Engineer: The target is a family IA HAD hydrolase from Treponema.

Target sequence: MPTVYCVAALAQYIHFFYYIIMTAVLVYFDKGQTAQTNLFLEALKEGAHTRCDDLRILDGYALNDTDRLNMYGYIAVFCAEKPLFASKPDPTVITILKDHGLKEGCKGCVLTVSRGLFSDKFTRNVMNALESCGFMIDYFDSLRTAADARRAGANIG

Starting minibinder: NELEIRYYASRIASQLIFLKRKANGGSSADTEADRAFFQKILAKGREMTLEEVKAELDRVMAQ

Computed backbone of the complex, before any changes:
């Protein structure tokens, strides 16, 4: 009888541990809800099979009060909106992420779109703003094509 | 403290990777190497004082 309980407890522990390790979330920001963003999201999800069993995708502008980003082992922040000449992100994006648990101890990546001028500066400024919240960023990319997004997806996790 | 040092070390690592990628034309073919480098910088940070890591971040960001 003790052996049966030990096996059951170990199975639950292994399942719980596996779930935590494999849990990743992508939060995207695109007020326009553009078709290009949908193509990038599909490609990102395809690439994410490399490191994730299931990538949870959340609309950053439609988060529920119960969506807590600090519950995830890896957070991909996808700023899919970039005005052609902007070098800085909309500060609302940062506020939303902070309000939903992005803080010290959170780890992940930053993805932006390559559009118009200042794409490198835009990406760095998004990273600086999130790092100022305590976010540890181990990967970043600026997406131009679906192939870029598929490659970036393979680095989520 | 150790958490604050780790925070500043992570910012150093991300900026150095950013500068390397910019110097290489904006792309990187080896993300695994960059992630390994990120971890090495975190490890080096643990050997530094808070003042040392802040000074290093200032130096890196001024490039």
């Amino acid at each position: 009888m003790p052996t049966v309980y030990c096996v059951a407890a170990l199975a639950q522990y292994i399942h719980f541990f596996y779930y935590i390790i494999m849990t990743a979330v992508l939060v995207y920001f695109d007020k326009g809800q553009t078709a290009q963003t949908n193509l990038f999201l599909e490609a990102l999800k395809e690439g994410a099979h490399t490191r994730c069993d299931d990538l949870r995708i959340l609309d950053g502008y439609a988060l529920n009060d119960t969506d807590r980003l600090n519950m995830y082992g890896y957070i991909a922040v996808f700023c899919a909106e970039k005005p052609l000449f902007a070098s800085k992100p909309d500060p609302t994006v940062i506020t939303i992420l902070k309000d939903h648990g992005l803080k010290e101890g959170c780890k992940g990546c930053v993805l932006t779109v390559s559009r118009g001028l200042f794409s490198d500066k835009f990406t760095r400024n998004v990273m600086n703003a999130l790092e100022s919240c305590g976010f540890m960023i181990d990967y970043f990319d600026s997406l131009r094509t679906a192939a870029d997004a598929r490659r970036a997806g393979a680095n989520i996790g | 403290n150790e958490l604050e040092i780790r925070y500043y070390a992570s910012r150093i690592a991300s900026q150095l990777i950013f500068l390397k990628r910019k110097a290489n034309g904006g792309s990187s073919a080896d993300t695994e190497a960059d992630r390994a480098f990120f971890q090495k910088i975190l490890a080096k940070g643990r050997e530094m004082t808070l003042e040392e890591v802040k000074a290093e971040l200032d130096r890196v960001m001024a490039q």

Analyst: Every structure and every effect on binding here is a computational prediction, not a measurement.

Engineer: The first trial is F38Y. The binder's Phe38, on helix 2, rests against the target's Met136, Ile137 and Asp138. Before I order it, does the mutation hurt binding?

Analyst: No, it is predicted to help, and F38Y enters the baseline. Tyr38 keeps Ile137 and Asp138 but leaves Met136, while the binder's Ser10 gains a hydrogen bond to the target's Ile137 backbone. A ring with a polar tip may be a better neighbour for an aspartate.

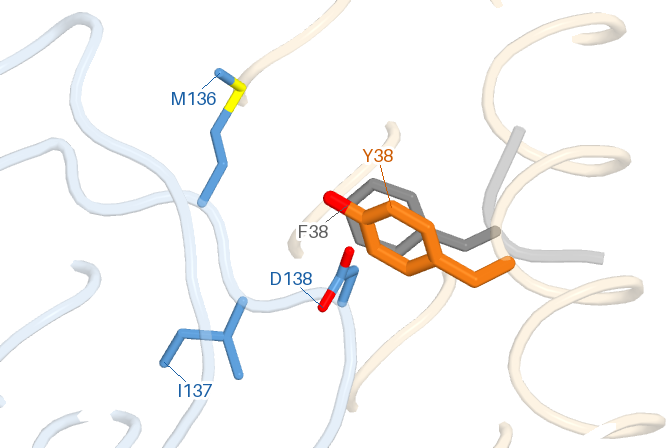
F38Y, with the old side chain gray, the new one orange, and the target's Met136, Ile137 and Asp138 blue. In every panel, a dashed line is a polar contact in that particular model; the text follows the consensus of the predictions, so the two can differ.

Engineer: On helix 1, the binder's Ile17 leans on the target's Phe140. Does the I17V variant hold on more tightly?

Analyst: Seemingly not; its predicted grip loosens sharply. Val17 still meets Phe140, but the binder's Ser10 loses its new hydrogen bond. Valine is one carbon smaller and may fit the ring less well.

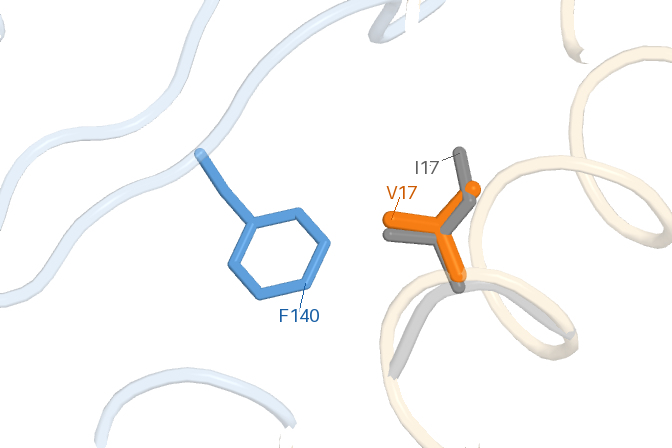
I17V beside the target's Phe140.

Engineer: I17A trims that same isoleucine against the target's Phe140 further. Would this variant outcompete the baseline?

Analyst: No, it would be expected to lose, so Ile17 stays. Ala17 only grazes Phe140. The binder's Thr31 leaves the target's Tyr139, and the binder's Arg35 settles against the target's Arg51. Lost hydrophobic contact is a likely cost, though the contacts don't explain why alanine suffers less than valine.

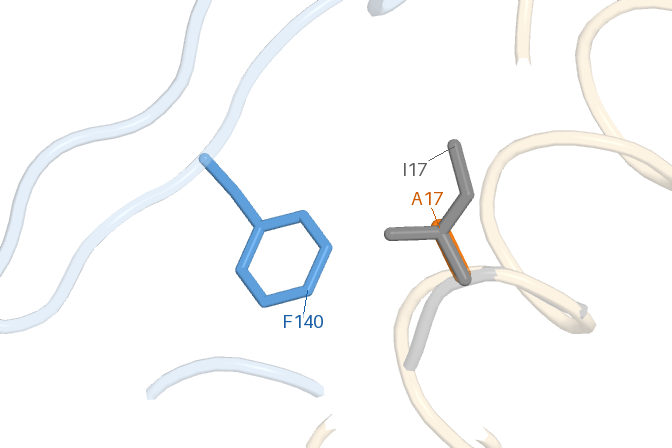
I17A beside the target's Phe140.

Engineer: The binder's Phe18, on helix 1, lies against the target's Asp120, Arg124 and Phe140. Is F18W bad news for binding?

Analyst: No, the prediction is good news, and F18W is carried forward. Trp18 touches Arg124 and Phe140, though no longer Asp120. Its broader ring probably offers more surface to the arginine and the phenyl ring, both common partners for tryptophan.

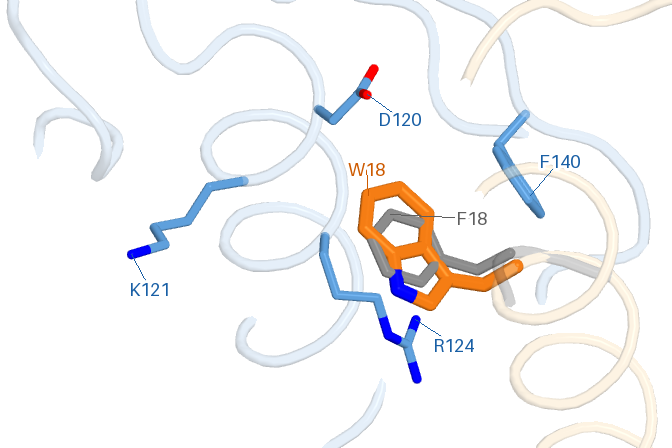
F18W among the target's Asp120, Lys121, Arg124 and Phe140.

Engineer: The binder's Arg11, on helix 1, sits against the target's Glu131. Does R11V retain, exceed or fall short of the baseline's binding?

Analyst: It falls far short in the prediction. The variant can't be placed reliably on the target, so its contacts are unknown. A short, branched valine presumably lacks both the reach and the positive charge that suit a glutamate.

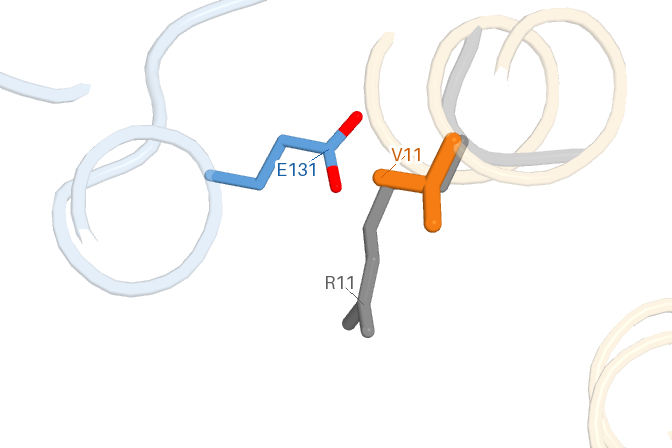
R11V overlaid on the baseline's pose, near the target's Glu131.

Engineer: Further along helix 1, the binder's Arg21 touches the target's Phe140 and hydrogen-bonds to its backbone. What's the binding outcome of R21I?

Analyst: A large predicted reduction. Ile21 still touches Phe140, but its side chain cannot make the hydrogen bond, and the binder's Ser10 also loses its bond to the target's Ile137. Isoleucine seems to give up a polar contact without covering anything new.

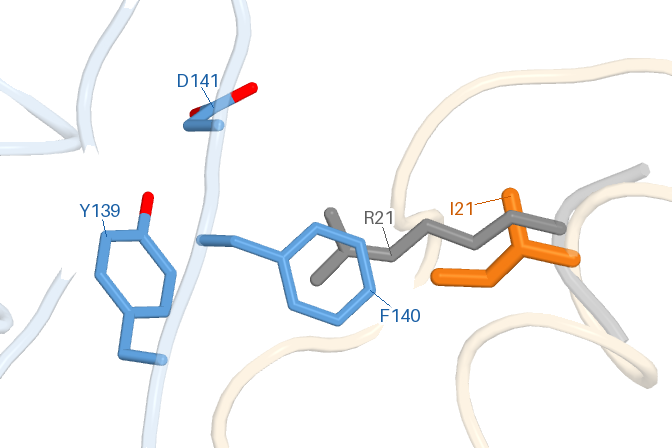
R21I with the target's Tyr139, Phe140 and Asp141.

Engineer: R21W replaces the same arginine, with its packing and backbone bond at the target's Phe140. Before it goes on the order sheet, does it hurt binding?

Analyst: No, it is predicted to help greatly, and R21W joins the baseline. Trp21 spreads across the target's Asp120, Phe140, Asp141 and Ser142, and hydrogen-bonds to Asp141. The binder's Trp18 gains a hydrogen bond to the Asp120 backbone, and its Arg35 gains one to the target's Tyr74. Both bonds lost with isoleucine are lost here too, so the wide ring and its new contacts apparently more than repay them.

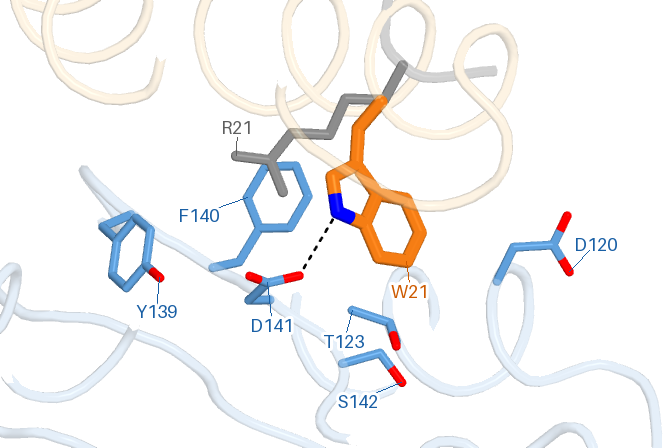
R21W among the target's Asp120, Thr123, Tyr139, Phe140, Asp141 and Ser142.

Engineer: The binder's Arg35, on helix 2, forms a salt bridge with the target's Asp138. It also hydrogen-bonds to the target's Tyr74 and the backbones of Asn155 and Gly157, but lies near the target's positive Arg51. Does R35E hold on more tightly?

Analyst: Seemingly not; the modelled grip is far looser, with no dependable pose. Glutamate might suit Arg51, but it probably repels Asp138, and it cannot donate arginine's hydrogen bonds.

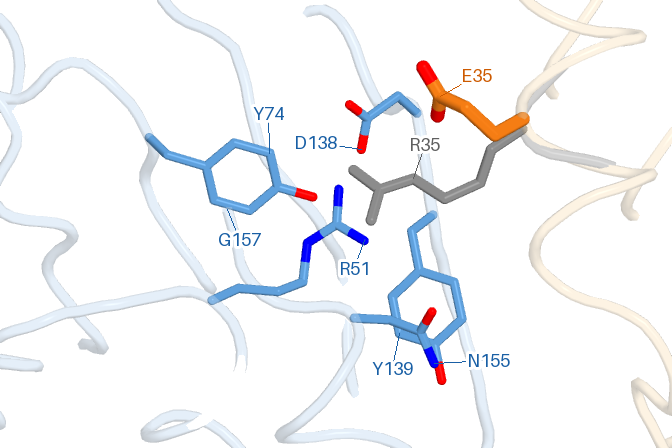
R35E overlaid on the baseline's pose, with the target's Arg51, Tyr74, Asp138, Asn155 and Gly157.

Engineer: R35M puts a long, neutral side chain where that arginine pairs with the target's Asp138. Would it outcompete the baseline?

Analyst: No, it is predicted to lose badly, and its placement is uncertain. Methionine avoids charge repulsion but supplies neither the salt bridge nor hydrogen-bond donors, which suggests length alone is not enough.

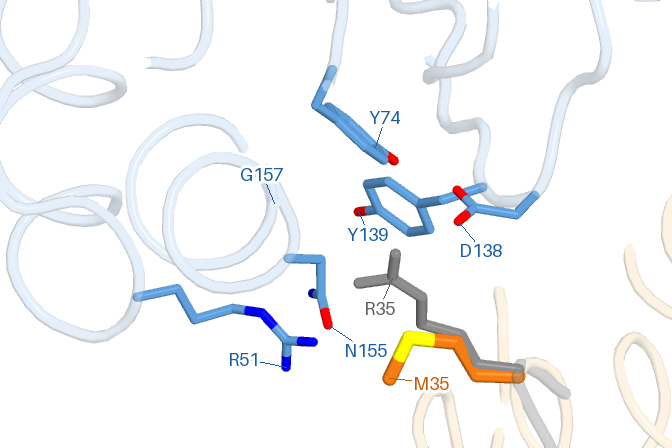
R35M on the baseline's pose, with the target's Arg51, Tyr74, Asp138, Asn155 and Gly157.

Engineer: R35S offers a small hydroxyl in place of the same arginine's salt bridge and hydrogen bonds. Is that bad news for binding?

Analyst: Yes, very bad news in the prediction, with no trustworthy arrangement of the complex. Serine can hydrogen-bond, but is probably too short to reach arginine's partners.

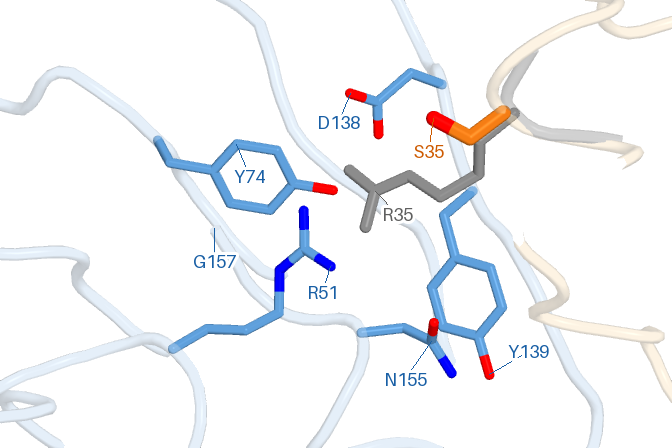
R35S on the baseline's pose, amid the target's Arg51, Tyr74, Asp138, Asn155 and Gly157.

Engineer: On helix 1, the binder's Gln15 hydrogen-bonds to the target's Arg124. Does Q15F match the baseline's binding, exceed it or fall short?

Analyst: It is computed to fall well short, and no clear binding mode emerges. A phenyl ring can lie against arginine, but it lacks the amide oxygen that likely accepts this bond.

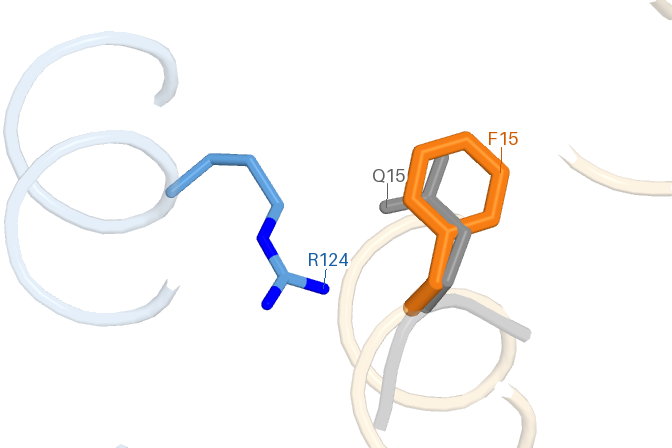
Q15F overlaid on the baseline's pose, beside the target's Arg124.

Engineer: Near the start of helix 1, the binder's Arg6 rests on the target's Met136. What does R6M do to binding?

Analyst: No meaningful shift is predicted, so the baseline keeps Arg6. Met6 hardly reaches Met136, while the binder's Ser10 regains its hydrogen bond to the target's Ile137 backbone. Either these changes offset each other or neither matters much.

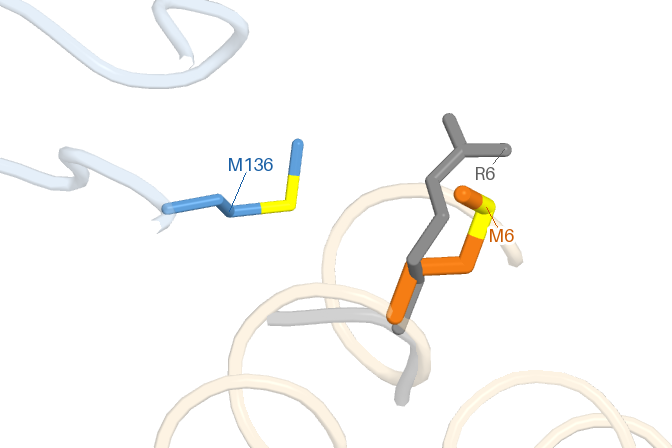
R6M beside the target's Met136.

Engineer: Q15I swaps the binder's glutamine, bonded to the target's Arg124, for a branched hydrophobic residue. Before I order that one, does it hurt binding?

Analyst: Yes, predicted binding suffers severely, and the pose is too uncertain to read. With both an aromatic and an aliphatic replacement faring poorly, the missing hydrogen bond is the likely common cause.

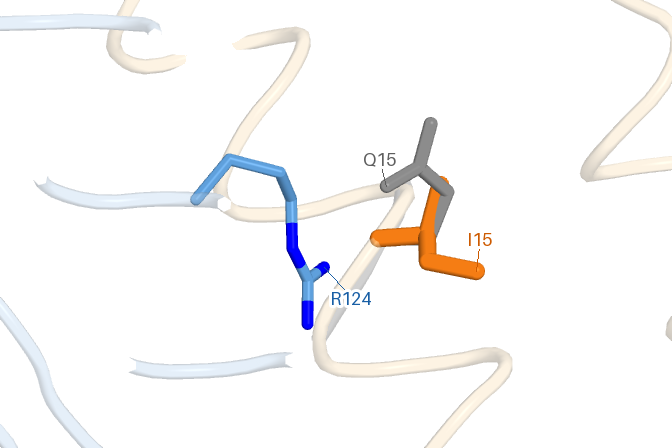
Q15I laid onto the baseline's pose, next to the target's Arg124.

Engineer: R35Q puts an amide where the binder's arginine links the target's Tyr74, Asp138, Asn155 and Gly157. Does this variant grip more tightly?

Analyst: Seemingly not; its predicted hold is much weaker, without a reliable pose. Glutamine can donate hydrogen bonds, but it is shorter and uncharged. Taken with glutamate, methionine and serine, it suggests the site needs arginine's reach, charge and donors together.

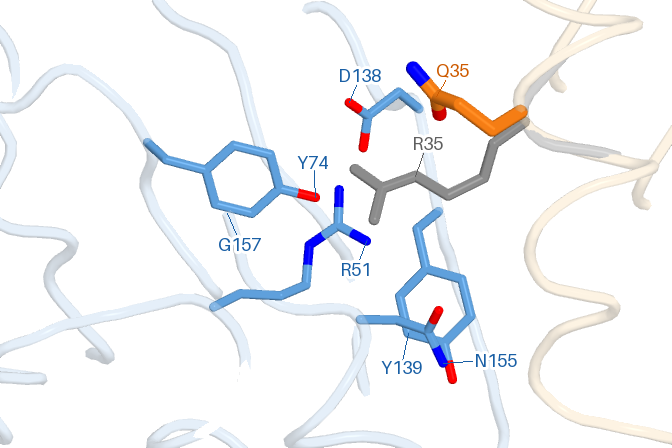
R35Q on the baseline's pose, near the target's Arg51, Tyr74, Asp138, Asn155 and Gly157.

Engineer: The binder's Ser10, on helix 1, tucks against the target's Met136. Would S10M beat the baseline in competition for the target?

Analyst: No, it would be expected to lose by a wide margin. Met10 still touches Met136. The binder's Ser14 gains a hydrogen bond to the target's Arg124, and its Arg35 and Tyr38 gain packing against the target's Asp138 and Met136, respectively. However, the binder's Arg6 leaves Met136, and its Tyr7 loses both a hydrogen bond to the target's Glu131 backbone and contact with Gly134. The added bulk may lever the start of helix 1 away.

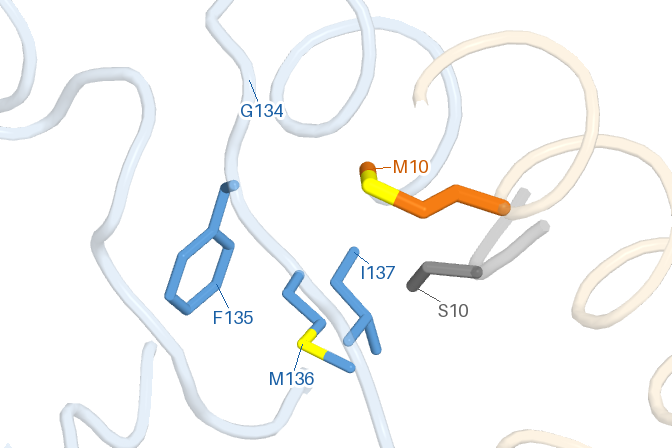
S10M with the target's Gly134, Phe135, Met136 and Ile137.

Engineer: One helical turn along, the binder's Ser14 hydrogen-bonds to the target's Glu131. Is S14A bad news for binding?

Analyst: Yes, the computed loss is large, and the binder has no convincing placement. Alanine favors helices and removes only the hydroxyl, so that group's hydrogen bond probably matters a great deal.

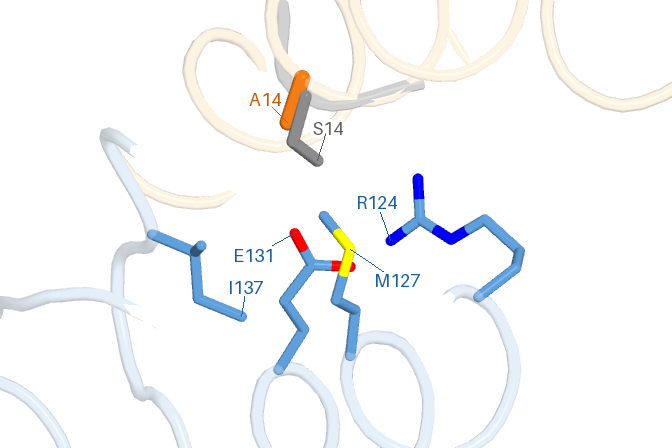
S14A overlaid on the baseline's pose, with the target's Arg124, Met127, Glu131 and Ile137.

Engineer: Late in helix 1, the binder's Lys22 lies against the target's Asp120. Does K22M retain the baseline's binding, surpass it or fall short?

Analyst: It is predicted to fall far short, leaving no credible pose to inspect. Methionine has similar length but no charge, so attraction to the aspartate may be what lysine contributes, even though no salt bridge is modelled there.

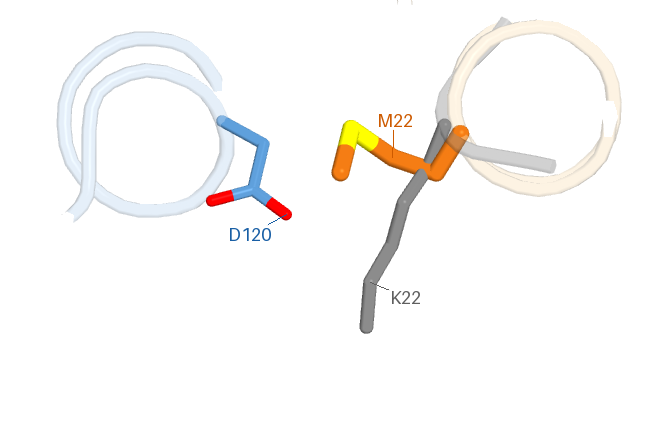
K22M laid onto the baseline's pose, beside the target's Asp120.

Engineer: S10R puts a long, charged side chain where the binder's serine meets the target's Met136. What's the binding outcome?

Analyst: A predicted reduction. Arg10 forms a salt bridge with the target's Glu104, hydrogen-bonds to its Glu131 backbone and touches its Gly134 and Met136. The binder's Arg6 also pairs with Glu104, and its Ser14 gains a backbone hydrogen bond with the target's Arg124, though the binder's Arg11 now sits near that like charge. As with methionine, the binder's Arg6 leaves Met136, and its Tyr7 loses the Glu131 bond and the Gly134 contact. Bulk here seems to displace the neighbours, with the new salt bridges perhaps softening the cost.

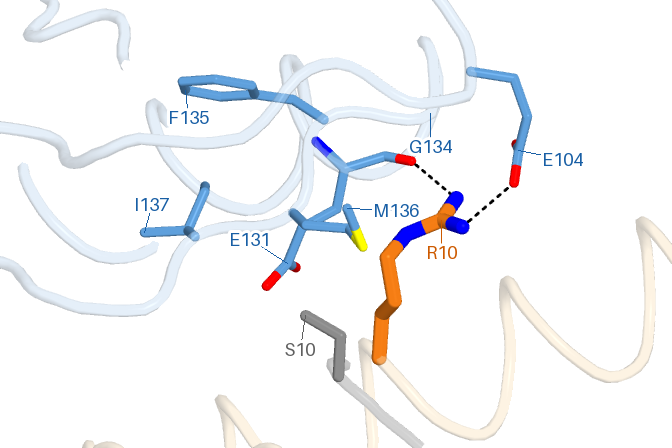
S10R among the target's Glu104, Glu131, Gly134, Phe135, Met136 and Ile137.

Engineer: Which design comes out best overall?

Analyst: The F18W/R21W/F38Y variant, which has a confidently modelled interface and is predicted to bind far better than the start.

Its sequence: NELEIRYYASRIASQLIWLKWKANGGSSADTEADRAFYQKILAKGREMTLEEVKAELDRVMAQ

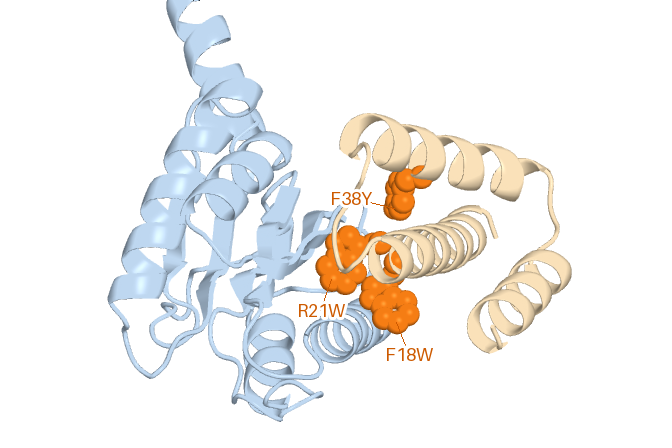
The whole final complex, with the target pale blue, the binder pale orange and the F18W/R21W/F38Y side chains as orange spheres.

Engineer: What does this target want from a binder?

Analyst: The predictions favor large aromatic side chains around the target's Phe140: tryptophan at binder position 18 and especially at 21, with isoleucine beside them at 17. On helix 2, they prefer tyrosine to phenylalanine at 38, and arginine to every alternative tried at 35, where it engages the target's Asp138, Tyr74 and nearby backbone.

They also favor keeping the polar residues of helix 1. The binder's Arg11 and Ser14 face the target's Glu131, its Gln15 bonds to the target's Arg124, and its Lys22 meets the target's Asp120. Binder position 10 does best as the small serine, while position 6 tolerates methionine.

The changes to avoid in the binder are shrinking Ile17, putting isoleucine at 21, replacing Arg35, making those polar contacts hydrophobic, and crowding position 10, where new contacts come at the expense of existing ones.